# A nanobody against Enterococcus excisionase

The target is an excisionase from Enterococcus, a type of protein that helps mobile DNA leave a chromosome. The starting nanobody sits on a largely loop-built site, with a pair of tryptophans and neighbouring polar residues.

Target sequence: MIKLPNHEIWLNKQGILNRFEGLTKSTLNLWLMEMRQSPEFYQYVINPTQRLVWINLEGFIKFLKWKAHERGF

Starting nanobody: QVQLVESGGGSVQAGGSLRLSCAASGSTSSIKTLGWFRQAPGKEREGVAALITSDGTTYYADSVKGRFTVSLDNAKNTVYLQMNSLKPEDTALYYCAADVRPPGPGGKFIIILYWGQGTQVTVSA

Here is the predicted structure of the unmutated complex.
């Protein structure tokens, strides 16, 4: 069976930073750590190496919505 | 588009060796990173090893460093994972993955991710 590309968007860190004005690298790193430790969100952060990180955009947006609800925003 | 086919999985006793292969076909010149991931039952998928096609740089998970070696045969478009000193903890379904970047300046931030079907590695005590 041949697997073809589909509709999932993955970004590196800079891709995330480019899309979310005002998000700092330090905040992103903290949130990625939280996502990796979460049973709900860990699937949306892939580390092909210890130095590379790929983030699923839809998963990241879900995480932001969850964070906003948790903090009452 | 890219197709990935893994082979070389199997059963081996602890201390043994296996070599996994991942043959890539299609638009292979667009691949920026070739990597190996694994997933054991009840565990999250984890990166094992990766190779950056532009300069040959390799990366390894701490748990496999010194025991596993990733390499690329450009003529065959095939990435290998040589696994030595295998442990029962290495038992998992192993996946090959390819990161493809769209052309253009914004493309370097976007990962179009292709996966193989996986090959099972079982290491008995």
């Amino acid at each position: 069976m041949i697997k073809l590309p589909n509709h999932e968007i993955w970004l590196n860190k800079q891709g995330i930073l480019n899309r979310f004005e005002g998000l700092t690298k330090s905040t992103l790193n903290l949130w990625l750590m939280e996502m990796r430790q979460s049973p709900e969100f860990y699937q949306y952060v892939i580390n092909p190496t210890q130095r590379l990180v790929w983030i699923n955009l839809e998963g990241f947006i879900k995480f932001l919505k969850w964070k906003a609800h948790e903090r009452g925003f | 588009q890219v197709q990935l086919v893994e082979s070389g999985g199997g059963s081996v006793q602890a201390g043994g060796s296996l070599r996994l292969s991942c043959a890539a076909s299609g638009s292979t010149s667009s691949i920026k990173t070739l990597g190996w991931f694994r997933q054991a039952p009840g565990k999250e998928r984890e990166g094992v090893a990766a190779l950056i096609t532009s300069d040959g740089t390799t990366y390894y998970a701490d748990s496999v460093k010194g025991r596993f070696t990733v390499s690329l045969d450009n003529a065959k478009n095939t990435v290998y994972l040589q696994m030595n000193s295998l442990k029962p903890e290495d038992t998992a379904l192993y996946y090959c993955a390819a990161d493809v970047r769209p052309p253009g300046p914004g493309g370097k931030f976007i990962i179009i991710l292709y996966w193989g079907q996986g090959t099972q590695v079982t290491v008995s005590a």

All structures and binding outcomes here are computational estimates, and none has been measured. Numbering is sequential along each chain rather than following an antibody scheme, and every change is to the nanobody.

The starting design is the first lead. Its CDR3 pairs backbone to backbone with the target, F109 with target N12 and I111 with target W10. Binder T33, D99, I111 and L113 gather around target W54, while framework F37 and W115 meet target I46.

## CDR3 along target N12

The first mutant, F109->S with Y114->S, underperforms the start in silico. F109 lies against target Q14 and G15, whereas Y114 has no steady partner. The mutant has no reliable pose, so the cause is uncertain, though serine offers much less packing surface than either ring.

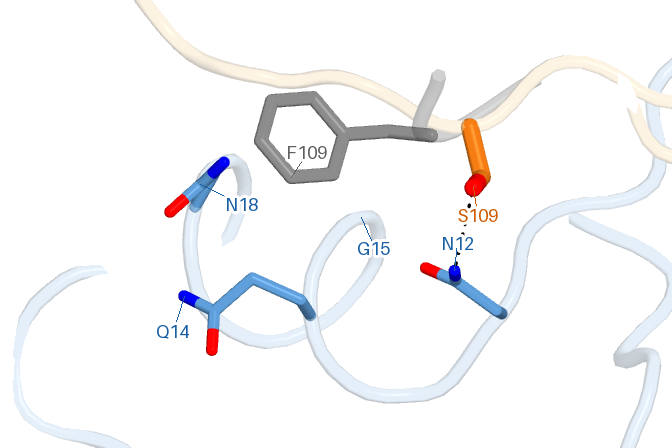
F109->S beside target N12, Q14, G15 and N18, with the old side chain gray, the new one orange and target residues blue. Here and below, any dashes link polar atoms that lie close in one sampled model; the text counts only contacts that most of the models share.

Combining Y59->F, F109->E and I111->S is predicted to diminish binding. Position 59 loses its hydroxyl near target T49, 109 gains a charge, and 111 gives up the hydrophobic bulk that meets target W10 and W54. No dependable pose emerges to separate these effects.

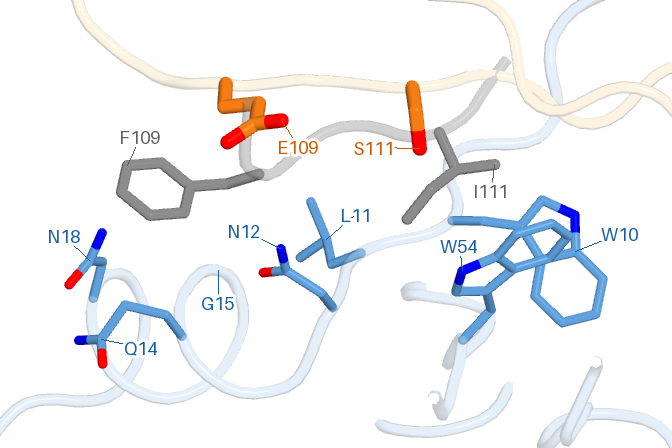
I111->S and F109->E laid onto the earlier design's pose, near target W10, N12, Q14 and W54.

With Y59->T, K108->T and F109->H, the mutant outperforms the start in silico by a wide margin and becomes the current lead. In CDR2, T59 adds a hydrogen bond to target T49, where tyrosine only packed. H109 keeps the backbone pairing and adds another hydrogen bond to target N12, although T108 loses the one K108 made through its backbone. Binder F37 and A97 now reach target W54, and D99 hydrogen-bonds to it. Better polar pairing is a plausible explanation, but the credit is shared.

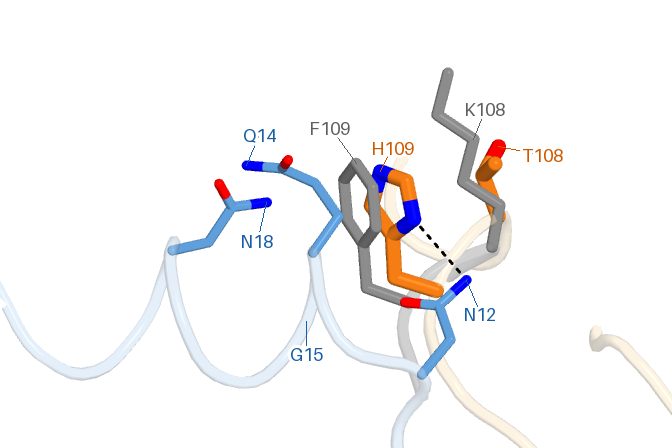
F109->H and K108->T near target N12, Q14, G15 and N18.

A97->V, T108->V and I111->L together are predicted to diminish binding sharply. The changed residues keep their partners: 97 on target W54, 108 grazing target N12, and 111 along target W10 to N12 and against W54. Elsewhere, D99 loses its hydrogen bond to target W54, and framework R45 leaves target I46. The altered shapes may disturb a close fit around the tryptophan.

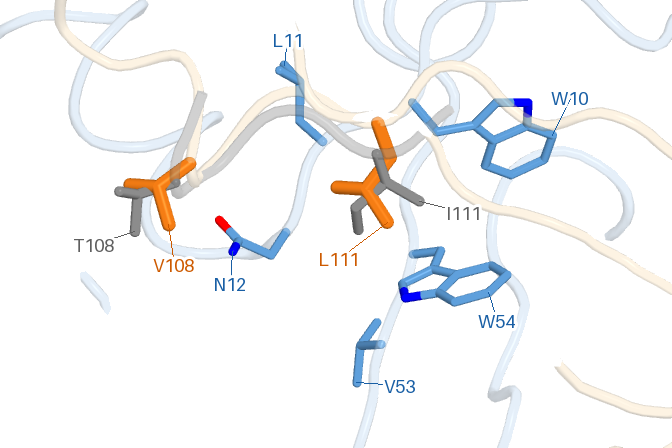
I111->L and T108->V near target W10, L11, N12 and W54.

## Position 109 and the tryptophan patch

Pairing H109->F with L113->I greatly underperforms the current lead in silico, and the pose becomes uncertain. Phenylalanine cannot make histidine's side-chain hydrogen bonds near target N12. Isoleucine branches closer to the backbone than leucine and may fit less well against target W10 and W54.

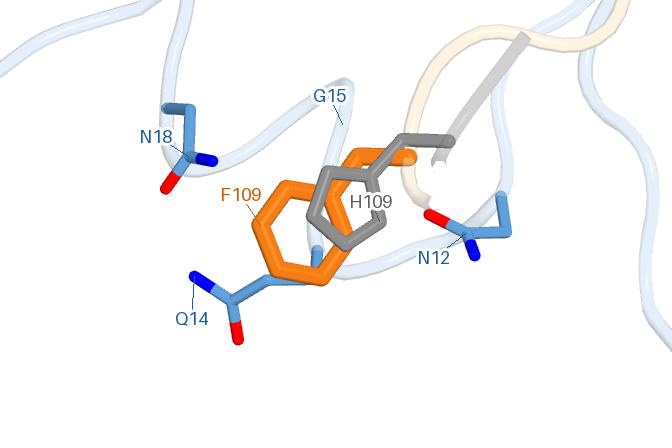
H109->F beside target N12, Q14, G15 and N18.

The next mutant carries T59->Y, H109->F and L113->I, and its predicted binding also falls steeply. Tyrosine replaces the threonine that hydrogen-bonds to target T49. The pose is again unresolved, and since the other two changes already fare badly together, little can be inferred about 59.

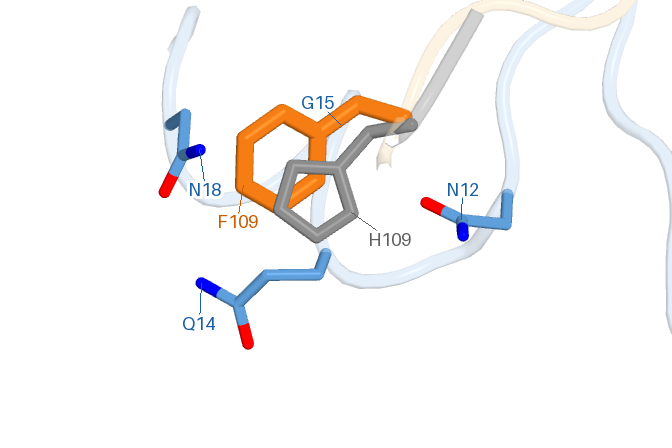
H109->F in this mutant, with target N12, Q14, G15 and N18.

D99->V alongside H109->F and L113->I likewise underperforms heavily in silico. Valine is hydrophobic enough for a tryptophan neighbour but cannot accept D99's hydrogen bond from target W54. No credible pose results, and the accompanying pair again obscures the effect.

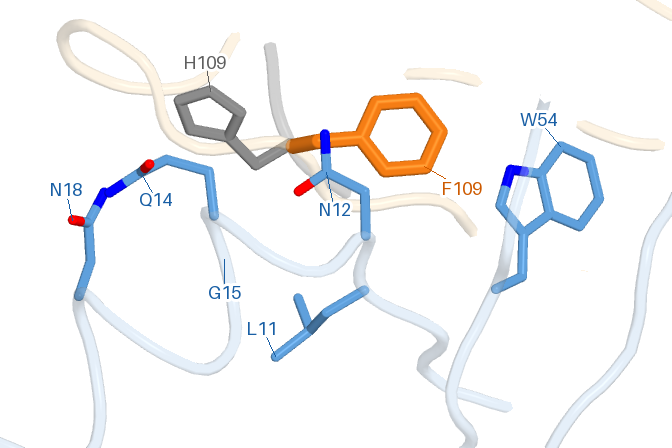
H109->F with target L11, N12, Q14, G15, N18 and W54.

D99->F, I112->K and L113->K are predicted to diminish binding severely, leaving no trustworthy pose. A bulky ring replaces the hydrogen-bond partner of target W54. One lysine takes over a light contact with target I2 and L4, and the other puts a charge where leucine covers both tryptophans, which is probably costly.

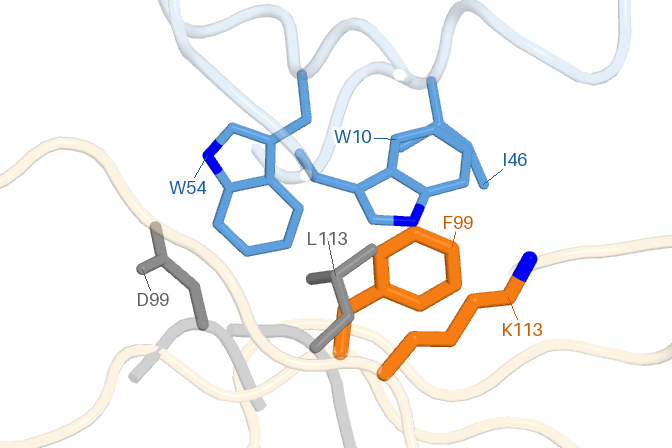
L113->K and D99->F near target W10, I46 and W54.

Changing H109->F and I110->D gives a mutant that underperforms markedly in silico. I110 only brushes target M1, W10, L11 and R19. Aspartate could complement that arginine, but the model settles on no pose to show it, and histidine's polar ring is lost near target N12.

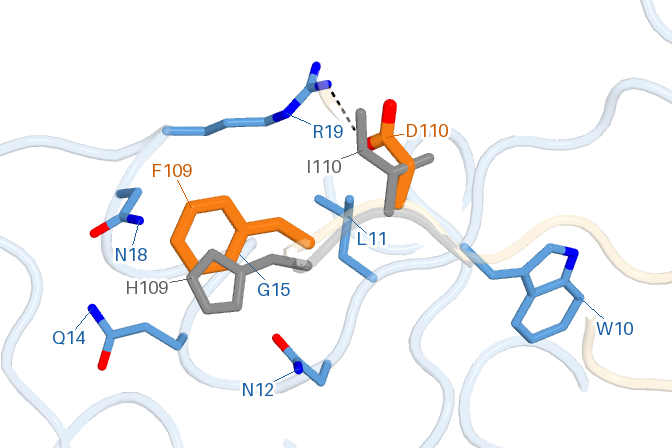
H109->F and I110->D near target W10, L11, N12, N18 and R19.

I110->L, I112->L and L113->I bring a large drop in predicted binding. Binder 110 and 112 touch the target only lightly, while 113 rests on its tryptophans. These isomer swaps preserve hydrophobicity yet leave the pose in doubt, suggesting that side-chain shape matters along this stretch.

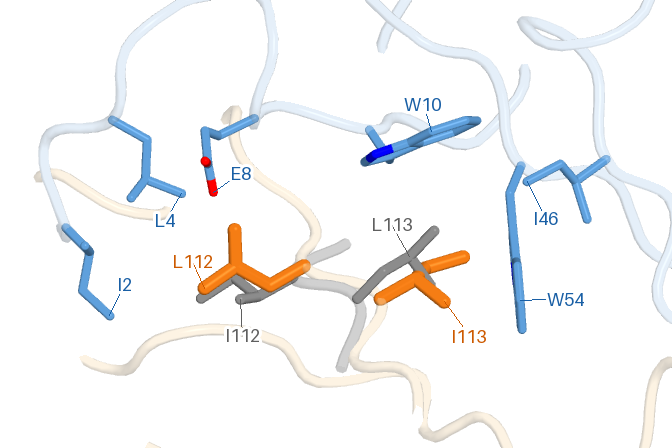
L113->I and I112->L laid onto the earlier design's pose, near target I2, L4, W10 and W54.

## CDR1, CDR2 and the middle of CDR3

The combination T33->I, H109->F and I110->D outperforms the current lead in silico and replaces it. In CDR1, I33 spans target L52 and W54, where threonine met only W54. D110 forms a salt bridge with target R19 and lies against target I9. F109 gives up the hydrogen bonds to target N12 and rests on target Q14, G15 and N18. Binder W115 gains contact with target W54, while I111 withdraws from target W54 and N12.

The same two CDR3 changes fared badly without T33->I, so that change makes the difference in this background. Its extra hydrophobic contact may steady a pose in which the salt bridge can form.

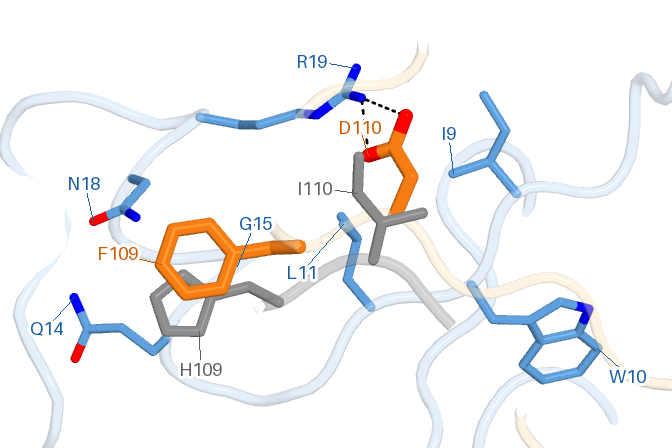
H109->F and I110->D near target I9, Q14, G15, N18 and R19.

I33->V, F109->Y and L113->F are predicted to diminish binding substantially. Valine shortens the side chain reaching target L52, tyrosine adds a hydroxyl near target Q14 and N18, and phenylalanine may crowd the target's tryptophans. Without a dependable pose, any of these could be responsible.

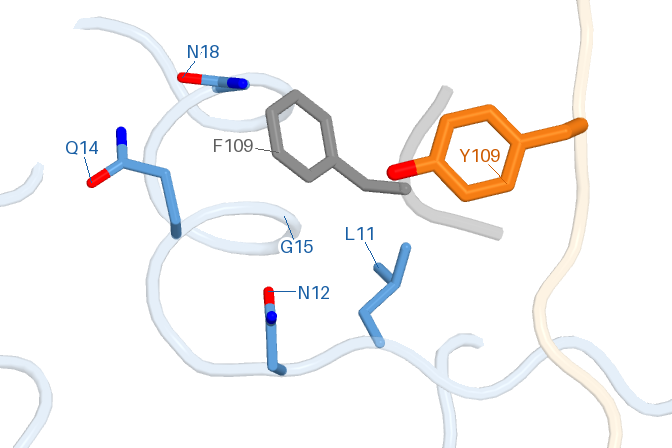
F109->Y laid onto the earlier design's pose, near target N12, Q14, G15 and N18.

T59->S with P102->Y is predicted to boost binding, and this mutant becomes the current lead. Serine preserves the hydrogen bond and packing with target T49, so threonine's methyl group seems dispensable. Y102 reaches target L4, whereas proline had no steady contact. Binder P105 also settles against target R19, and T108 against target N18. The broader CDR3 footprint probably helps, although neither change is tested alone.

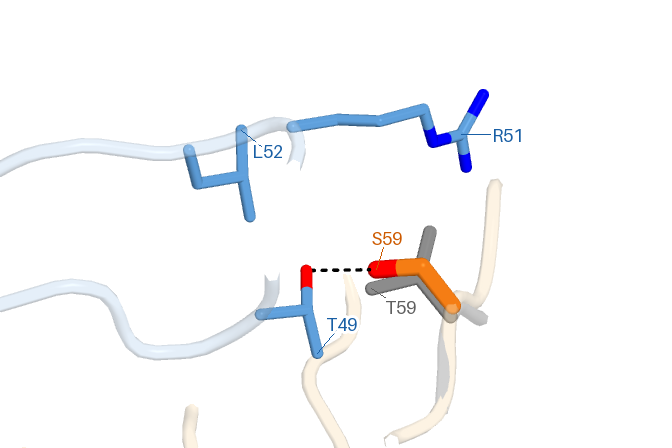
T59->S beside target T49, R51 and L52.

## The base and flanks of CDR3

A97->P, L113->F and Y114->A together underperform the current lead badly in silico, with no settled pose. Proline constrains the backbone beside target W54, and phenylalanine adds bulk against target W10 and W54. Y114 lacks a steady target contact, though it could support the loop.

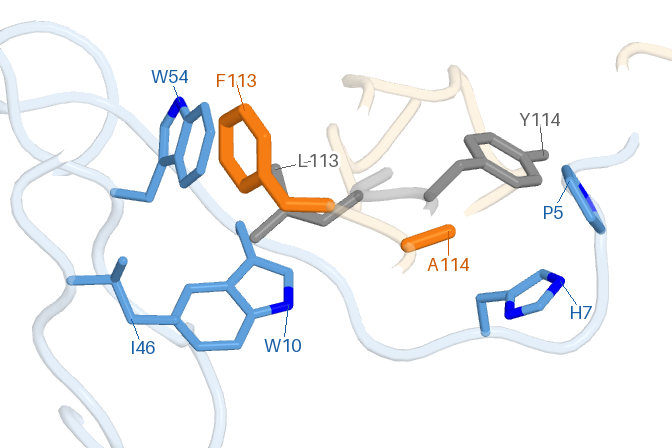
L113->F and Y114->A laid onto the earlier design's pose, near target P5, H7, W10 and W54.

For A97->Y, Y102->F and I111->M, predicted binding is much diminished. Tyrosine may be too large for alanine's place against target W54. Position 102 loses its hydroxyl near target L4, and flexible methionine replaces a branched residue on target W10 and L11. The pose is too uncertain to assign blame.

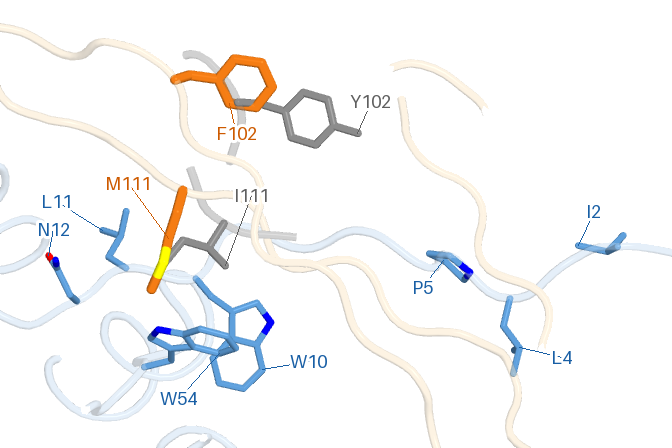
I111->M and Y102->F near target L4, W10, L11 and W54.

The mutant with Y102->L, I112->V and L113->V strongly underperforms in silico and yields no convincing pose. Each side chain shrinks: 102 at target L4, 112 at its slight contact with target P5, H7 and E8, and 113 at the tryptophans. Lost packing is a reasonable guess.

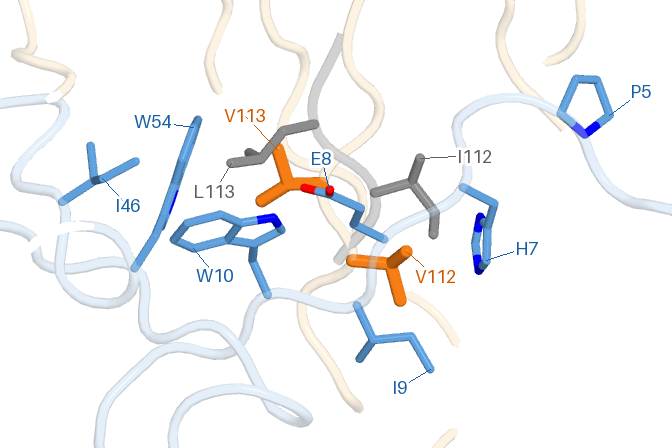
L113->V and I112->V near target P5, H7, E8, W10 and W54.

D99->N and I111->V are predicted to diminish binding greatly, and the pose is unclear. Asparagine can still hydrogen-bond but lacks aspartate's charge beside target W54, while valine offers target W10 and L11 one carbon less. At least one of these modest differences appears to matter.

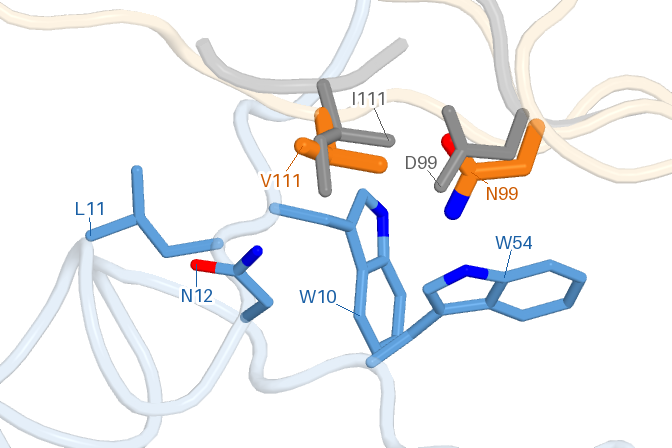
I111->V and D99->N laid onto the earlier design's pose, near target W10, L11, N12 and W54.

With Y102->V and Y114->L, the mutant underperforms by a large margin in silico and has no reliable placement. Valine may not reach target L4 as tyrosine does. Contacts do not explain any effect at 114, which has no steady target partner.

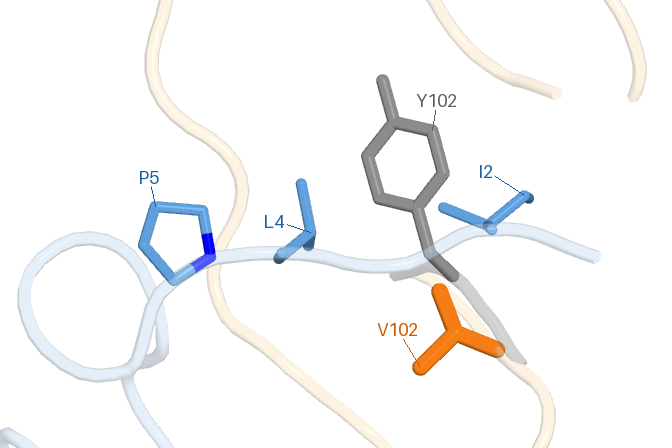
Y102->V near target I2, L4 and P5.

I52->Y, Y102->F and D110->Y are predicted to diminish binding considerably. Binder I52 only grazes target L52, and 102 keeps a ring but loses its hydroxyl. Tyrosine at 110 cannot form the salt bridge to target R19, a likely cost that the unresolved pose cannot confirm.

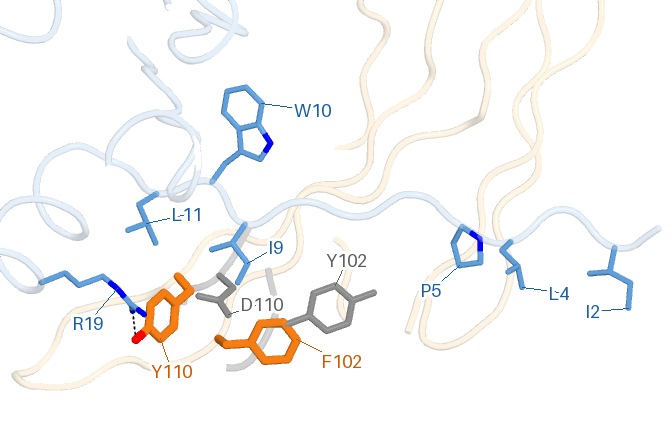
D110->Y and Y102->F near target L4, I9, W10 and R19.

## The resulting interface

The best design carries T33->I, Y59->S, P102->Y, K108->T and I110->D, with 109 back to its original phenylalanine. It far outperforms the start in silico, and its interface is predicted with confidence.

Final nanobody: QVQLVESGGGSVQAGGSLRLSCAASGSTSSIKILGWFRQAPGKEREGVAALITSDGTTSYADSVKGRFTVSLDNAKNTVYLQMNSLKPEDTALYYCAADVRYPGPGGTFDIILYWGQGTQVTVSA

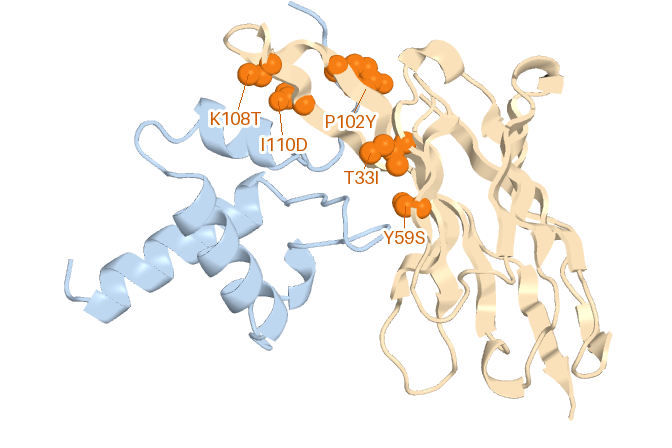
The whole final complex, with the target pale blue, the binder pale orange and side chains that differ from the start as orange spheres.

The predictions favor a closely fitted, mostly hydrophobic surface around target W10 and W54. Binder I33 covers target L52 and W54, small A97 sits against W54, and D99 hydrogen-bonds to it. I111 pairs with the backbone of target W10, L113 touches both tryptophans, and framework F37 and W115 link target W54 to I46.

Around this core, the predictions favor a small hydroxyl residue at 59 for target T49, tyrosine at 102 for target L4, and aspartate at 110 for target R19, provided I33 accompanies it. Binder P105 and T108 extend the contact over target R19 and N18. Position 109 accommodates histidine or phenylalanine, depending on the other residues.

The predictions disfavor added bulk or charge against the tryptophans and smaller side chains on their hydrophobic contacts. Every mutant that replaces A97, D99, I111 or L113 underperforms in silico, even with conservative substitutions. Those changes always come with others, so the evidence supports preserving this cluster as a whole more firmly than any single member.